The target is a DUF433 domain-containing protein from Chloroflexota.

Target sequence: MTIERTTHPYIIRNTAIYAGEPIIEGTRTTVRHVILLFQSGQDPEEIADSQHLSLAQVYDAISYFYDHEEEIRHYISHGE

Starting nanobody, numbered sequentially along the chain: QVQLQESGGGLVAAGGSLRLSCAASGNVSGIIVEGWYRQAPGKERELVASIILGIGTKYADSVKGRFTISRDNAKNTVYLAMASLKPEDTAVYYCAALTLSDLYRNGRGLADAPYWGQGTQVTVSS

The predicted pose of the binder on its target:
Amino acid sequence: MTIERTTHPYIIRNTAIYAGEPIIEGTRTTVRHVILLFQSGQDPEEIADSQHLSLAQVYDAISYFYDHEEEIRHYISHGE
Amino acid sequence: QVQLQESGGGLVAAGGSLRLSCAASGNVSGIIVEGWYRQAPGKERELVASIILGIGTKYADSVKGRFTISRDNAKNTVYLAMASLKPEDTAVYYCAALTLSDLYRNGRGLADAPYWGQGTQVTVSS
Repeated sequence: MTIERTTHPYIIRNTAIYAGEPIIEGTRTTVRHVILLFQSGQDPEEIADSQHLSLAQVYDAISYFYDHEEEIRHYISHGE
Repeated sequence: QVQLQESGGGLVAAGGSLRLSCAASGNVSGIIVEGWYRQAPGKERELVASIILGIGTKYADSVKGRFTISRDNAKNTVYLAMASLKPEDTAVYYCAALTLSDLYRNGRGLADAPYWGQGTQVTVSS
């Protein structure tokens, strides 16, 4: 497996997890999943609570989406 | 290191409209969320609306459909468009902002943010 760190301190890629889709380090929670929860009406505090994440982890995923919108929208469009 | 300045408050008749502005200056890179809070006499401060990096908004139930939060990224300015104003909307309105670096440092959300404006009075007469 290969772990690739991003410029976002809590966001990594791991080739063994979802074929390297961006995830929150130490979890199997993808940036895509955080964005979908936000779009469904959960705010960051609710996401942090429901996913057992810190607020910093949730906002870092949101910030990653902002910096990599095309990539994450691709996962959203092609995810099952 | 972020300075916030509200403007646009005033006296308006019930049913009227106002637009509040919150201009951010200083070290504004890294702002991740901004919002408007209000505090009426004798009441606790409450969230009115927030906007996260241009991708999502949240509104208090009492203002949904009447208020709109928006952001001009080029001007680092957040707006609160208030329509169909009611006497119950009378309050001091405060702008708040949170940066990623402060969030990483202390984990506190917008309600406990380190950057607040001094407030602008909105008075809605019947």

All structures and binding effects described here are computed predictions, and none has been measured.

## Step 1: L53F and Y104F

The binder's L53, in CDR2, rests against the target's Y66. Its Y104, in CDR3, contacts the target's P9 and Y10 and hydrogen-bonds to D60. With both changed to phenylalanine, the design is predicted to bind far worse than the start, and the model cannot place it reliably. Phenylalanine lacks the hydroxyl that can bond to D60, a plausible cost, though L53F may also contribute.

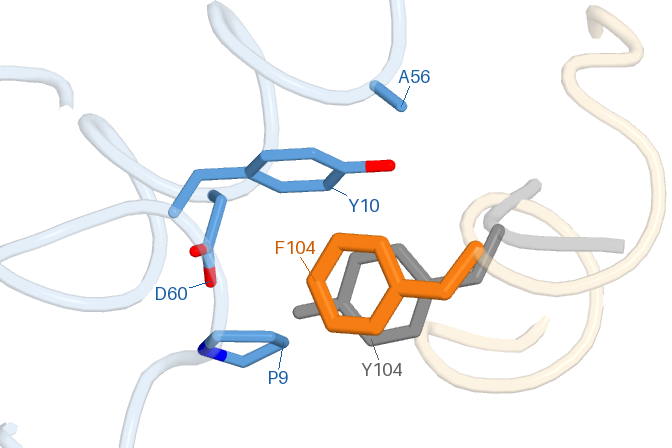
Y104F near the target's P9, Y10 and D60, with the old side chain gray, the new one orange and target residues blue. Here and below, any dashes link polar atoms that lie close in one sampled model; the text goes by what most predictions agree on, which may be fewer bonds.

## Step 2: I32V, L53H and L103I

In the binder, I32 of CDR1 touches the target's Y59 and S63, L53 touches Y66, and L103 of CDR3 lies against L55, A56 and Y59. The triple mutant scores far below the start. No dependable complex emerges. Shortening, adding polarity and moving a branch could each disturb a hydrophobic contact, and the effects cannot be separated here.

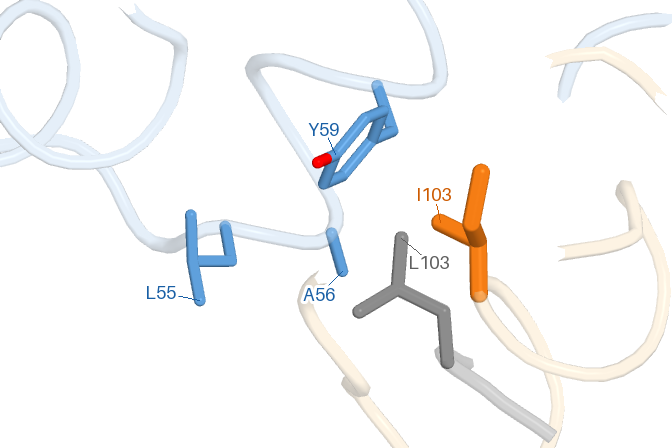
L103I beside the target's L55, A56 and Y59.

## Step 3: L100I, R108Q and G109N

Within the binder's CDR3, L100 meets the target's Y59 and S63, while R108 and G109 only graze L55. These mutations are predicted to weaken binding greatly. The binding position becomes uncertain, perhaps because a branch near the backbone or the loss of a flexible glycine reshapes the loop.

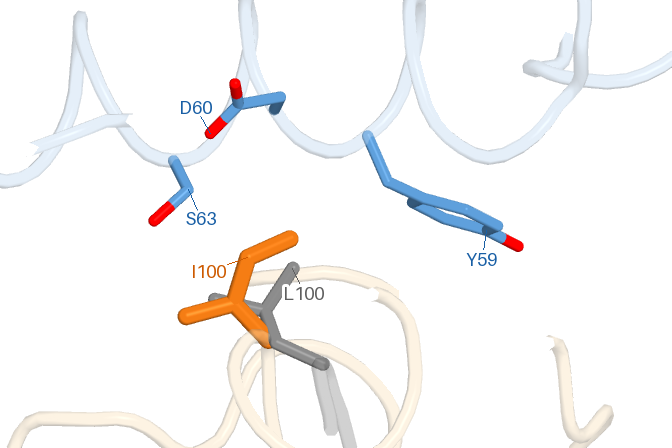
L100I with the target's Y59, D60 and S63.

## Step 4: L53F, K58N and L110F

The binder's L53 contacts the target's Y66, its K58 in CDR2 forms a salt bridge with the target's D43, and its L110 in CDR3 has no lasting contact. By the model, this variant is much less likely to bind, and it finds no clear placement. Neutral asparagine cannot keep the salt bridge, but either new phenylalanine could share the blame.

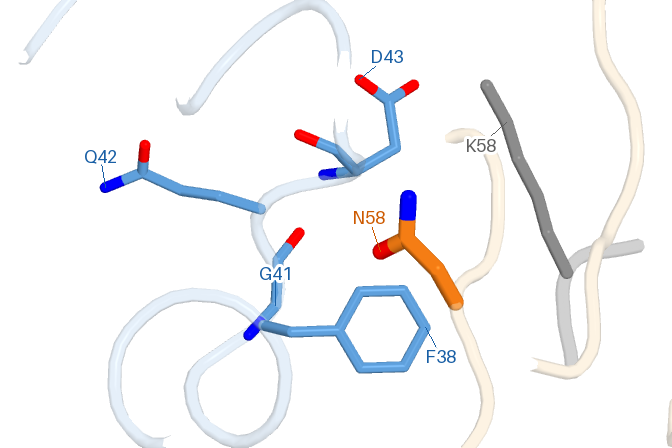
K58N near the target's F38, Q42 and D43.

## Step 5: A111R

The binder's A111, in CDR3, makes no consistent contact with the target. Arginine here scores below the start. The complex is no longer modelled with confidence, and the contacts do not explain why.

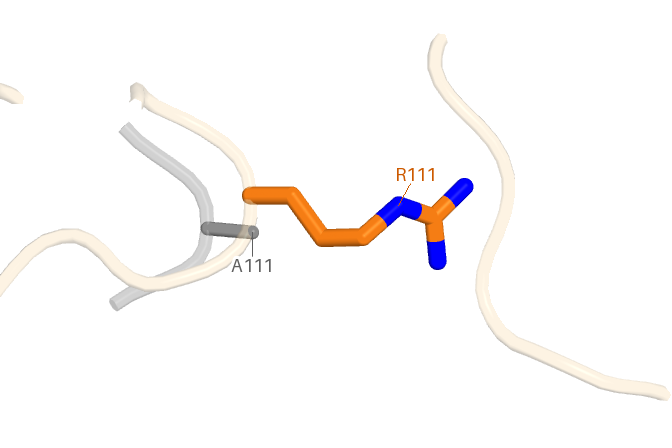
A111R, with no target residue close enough to be drawn.

## Step 6: G109P

The binder's G109 just brushes the target's L55. With proline in its place, the modelled interface deteriorates sharply. No trustworthy arrangement remains to inspect. Proline restricts the backbone, which may suit the loop poorly in this sequence context.

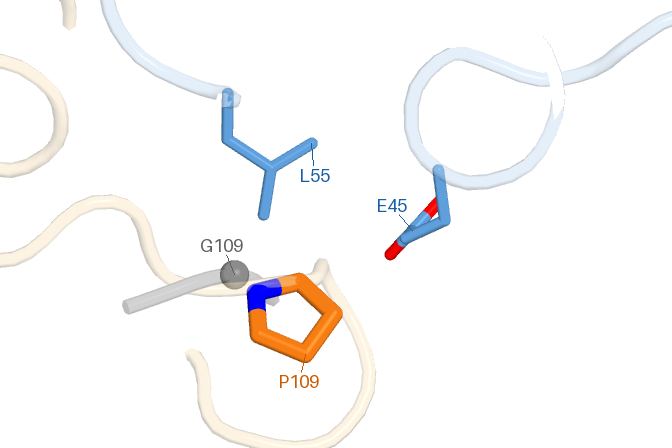
G109P beside the target's E45 and L55.

## Step 7: I52L, L103I and Y104R

The binder's I52, in CDR2, sits against the target's F38, P44 and Y59. Its L103 touches L55, A56 and Y59, and its Y104 engages P9, Y10 and D60. The variant is predicted to bind worse than the start, with its placement unresolved. Arginine could pair with D60 but may not replace the ring's fit against P9 and Y10. The other mutations may matter too.

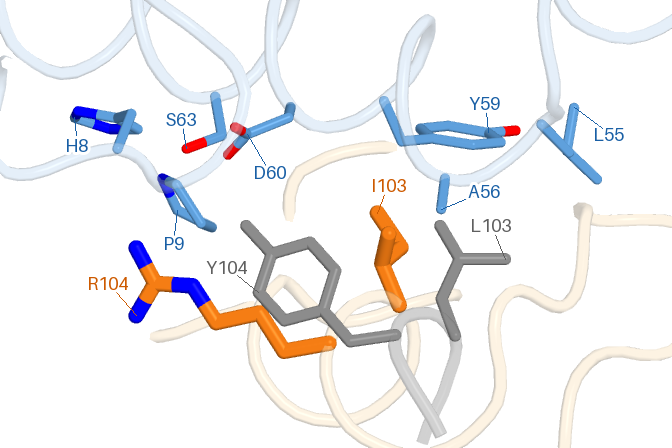
Y104R and L103I with target residues including P9, L55, Y59 and D60.

## Step 8: I55L, L100F and G107R

In CDR2, the binder's I55 nestles against the target's F38, I62 and F65. In CDR3, its L100 touches Y59 and S63, and its G107 skims the target's L55. The combination scores far below the start, which is still the best design so far. The model settles on no position, possibly because the bulkier or reshaped side chains crowd the interface.

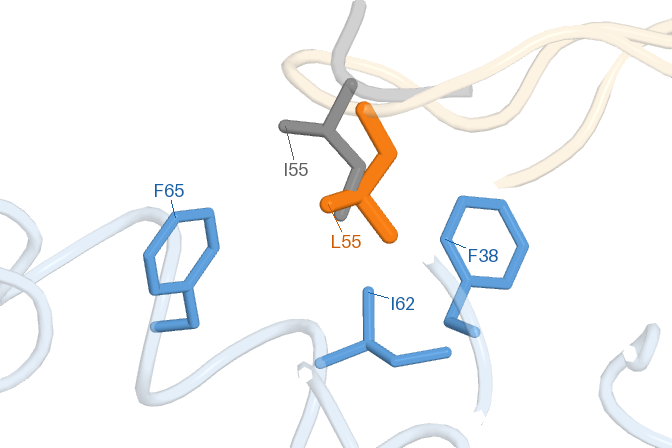
I55L laid onto the earlier design's pose, beside the target's F38, I62 and F65.

## Step 9: V33H, N106S and G109P

The binder's V33, in CDR1, leans on the target's Y59. In CDR3, N106 has no persistent contact and G109 lightly touches the target's L55. Together these mutations are predicted to strengthen binding, and all are carried forward.

H33 keeps the Y59 contact and adds a hydrogen bond to it, P109 settles against the target's E45 and L55, and S106 remains uninvolved. The binder's I32 loses S63, and its I55 loses F38. The new contacts plausibly outweigh these losses. Since G109P alone scores poorly, its effect appears to depend on the accompanying mutations.

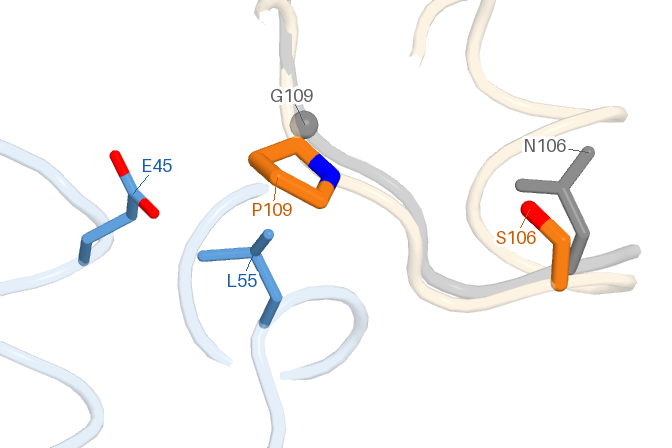
G109P and N106S with the target's E45 and L55.

## Step 10: I52W, L103I and A111R

The binder's I52 now touches the target's F38 and P44, its L103 touches L55 and Y59, and its A111 has no stable contact. This variant is much less likely to bind, by the model, than the step 9 design. It cannot be positioned reliably. Tryptophan may be too large beside F38 and P44, though it is not tested alone.

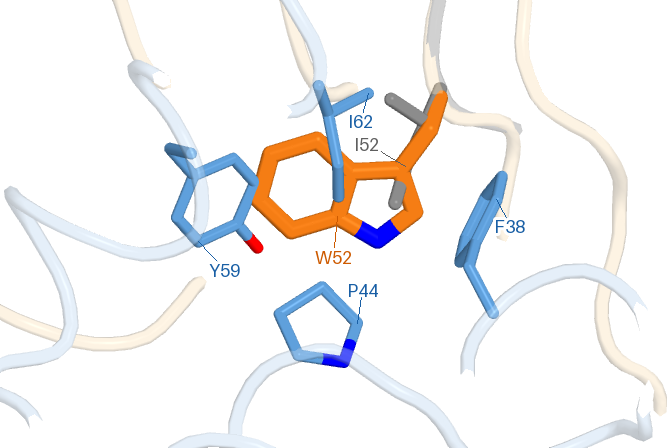
I52W laid onto the earlier design's pose, near the target's F38, P44, Y59 and I62.

## Step 11: L103I

The binder's L103 lies against the target's L55 and Y59. With isoleucine there, the modelled interface improves greatly, giving a new best design so far. I103 contacts A56 and Y59. It is about as large and hydrophobic as leucine but branches nearer the backbone, so shape is the likely reason. The earlier variants containing L103I may have been held back by their other mutations or their background.

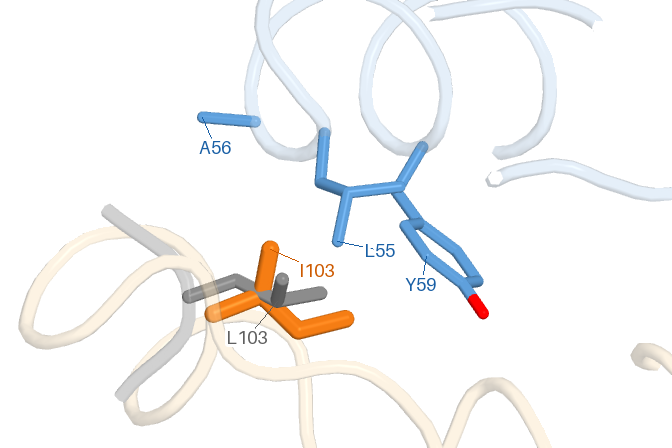
L103I next to the target's L55, A56 and Y59.

## Step 12: I32V and L53H

The binder's I32 touches the target's Y59 and S63 in this design, and its L53 rests on Y66. The pair is predicted to bind far worse than the best design so far. V32 keeps only Y59, and H53 trades side-chain packing for a backbone hydrogen bond with Y66. The binder's G54 gains a backbone hydrogen bond with the target's R73, and its K58 a salt bridge with E46. These polar gains apparently do not repay the lost packing.

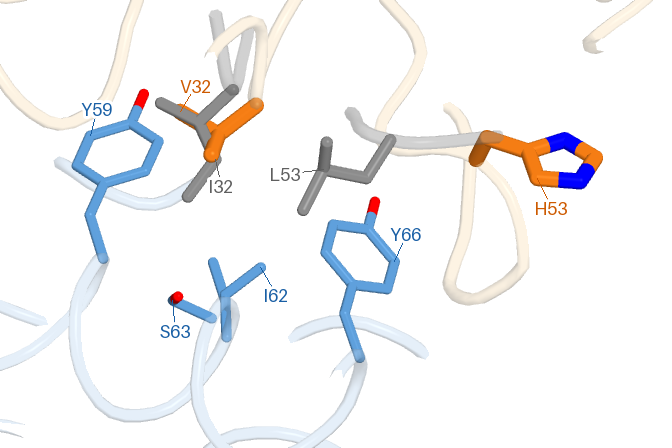
I32V and L53H with the target's Y59, S63 and Y66.

## Step 13: H33E and A111R

The binder's H33 both presses against and hydrogen-bonds to the target's Y59, while its A111 makes no regular contact. The double mutant scores above the step 11 design, and both mutations are kept. E33 preserves both interactions with Y59, R111 stays out of steady contact, and the binder's I103 loses A56. Glutamate may accept the tyrosine's hydrogen bond better, especially as A111R alone scores below the start. Still, H33E is not isolated, and the contacts show no clear gain.

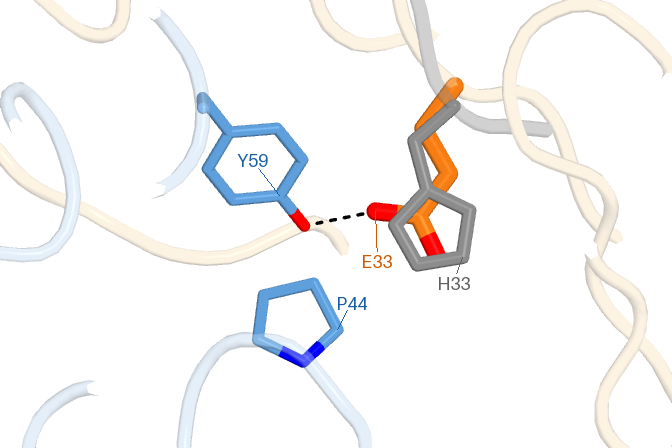
H33E near the target's P44 and Y59.

## Step 14: I103L and Y104P

The binder's I103 now contacts the target's L55 and Y59, and its Y104 still engages P9, Y10 and D60. Changing both is predicted to weaken binding greatly against the step 13 design. No convincing complex is found. Reversing the favorable L103I probably costs something, and proline offers neither an aromatic ring nor a donor for D60.

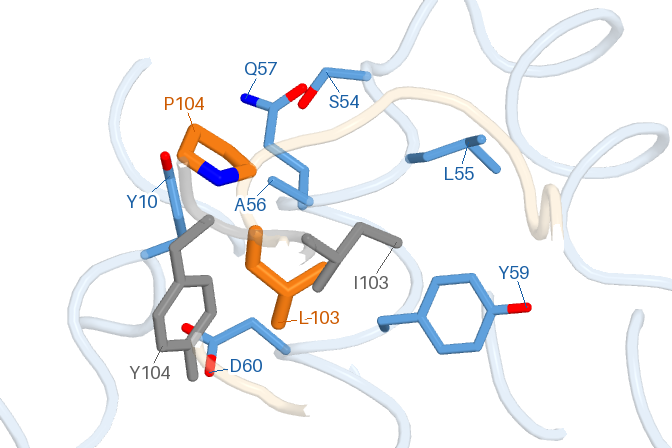
Y104P and I103L laid onto the earlier design's pose, near the target's Y10, L55, Y59 and D60.

## Step 15: Y104N and P109R

The binder's Y104 reaches the target's P9, Y10 and D60, and its P109 sits against E45 and L55. The modelled interface deteriorates severely with these mutations, leaving the binder's position in doubt. Asparagine is probably too short to stand in for tyrosine, and arginine removes proline's backbone restraint. Either could be responsible.

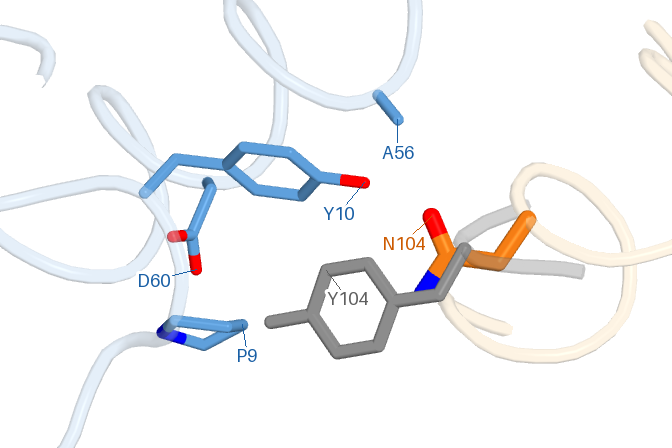
Y104N beside the target's P9, Y10 and D60.

## Step 16: L53H

The binder's L53 rests on the target's Y66. Histidine here scores far below the best design so far. H53 still lies against Y66, and the binder's I103 regains A56, so the contacts do not account for the drop. Leucine's nonpolar, nonaromatic shape may simply fit better, consistent with the poor predictions for every variant carrying histidine or phenylalanine here.

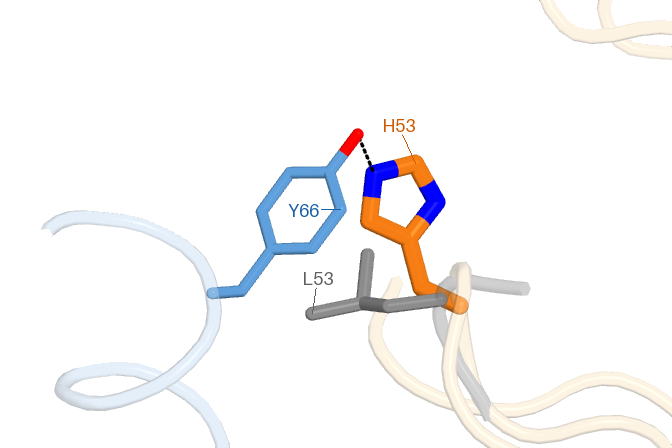
L53H next to the target's Y66.

## The resulting design

The overall best is the step 13 design, carrying V33E, L103I, N106S, G109P and A111R. It is predicted to bind far better than the start, with a confidently modelled interface.

Final sequence: QVQLQESGGGLVAAGGSLRLSCAASGNVSGIIEEGWYRQAPGKERELVASIILGIGTKYADSVKGRFTISRDNAKNTVYLAMASLKPEDTAVYYCAALTLSDIYRSGRPLRDAPYWGQGTQVTVSS

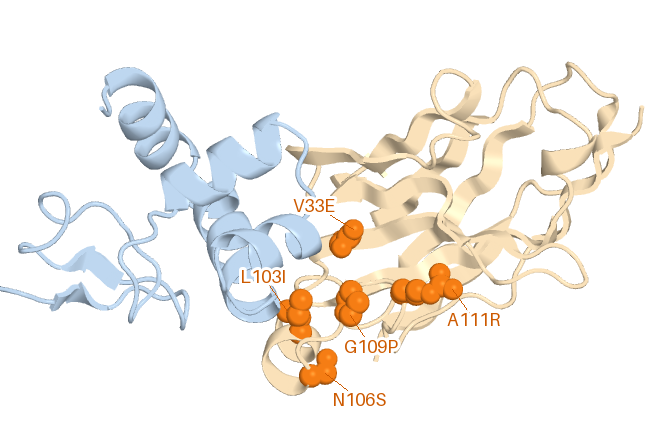
The whole final complex, with the target pale blue, the binder pale orange and side chains that differ from the start as orange spheres.

The predictions favor a largely hydrophobic surface centered on the target's Y59. The binder surrounds it with I32, L98, L100 and I103, while position 33 adds a hydrogen bond, from glutamate in the best design. Isoleucine over leucine at 103 is the clearest single gain.

In CDR2, the predictions favor retaining aliphatic side chains: I52 against the target's F38 and P44, L53 against Y66, and I55 against F38 and F65. The binder's K58 supplies a positive charge for D43. In CDR3, Y104 offers a ring for the target's P9 and Y10 and a hydroxyl for D60. P109 covers E45 and L55, but is favored only in combination.

The predictions argue against histidine at binder position 53, and against G109P or A111R alone in the starting sequence. They also discourage replacing Y104, removing K58's charge, or putting aromatic rings at 52, 53 or 100, although those mutations are only seen alongside others.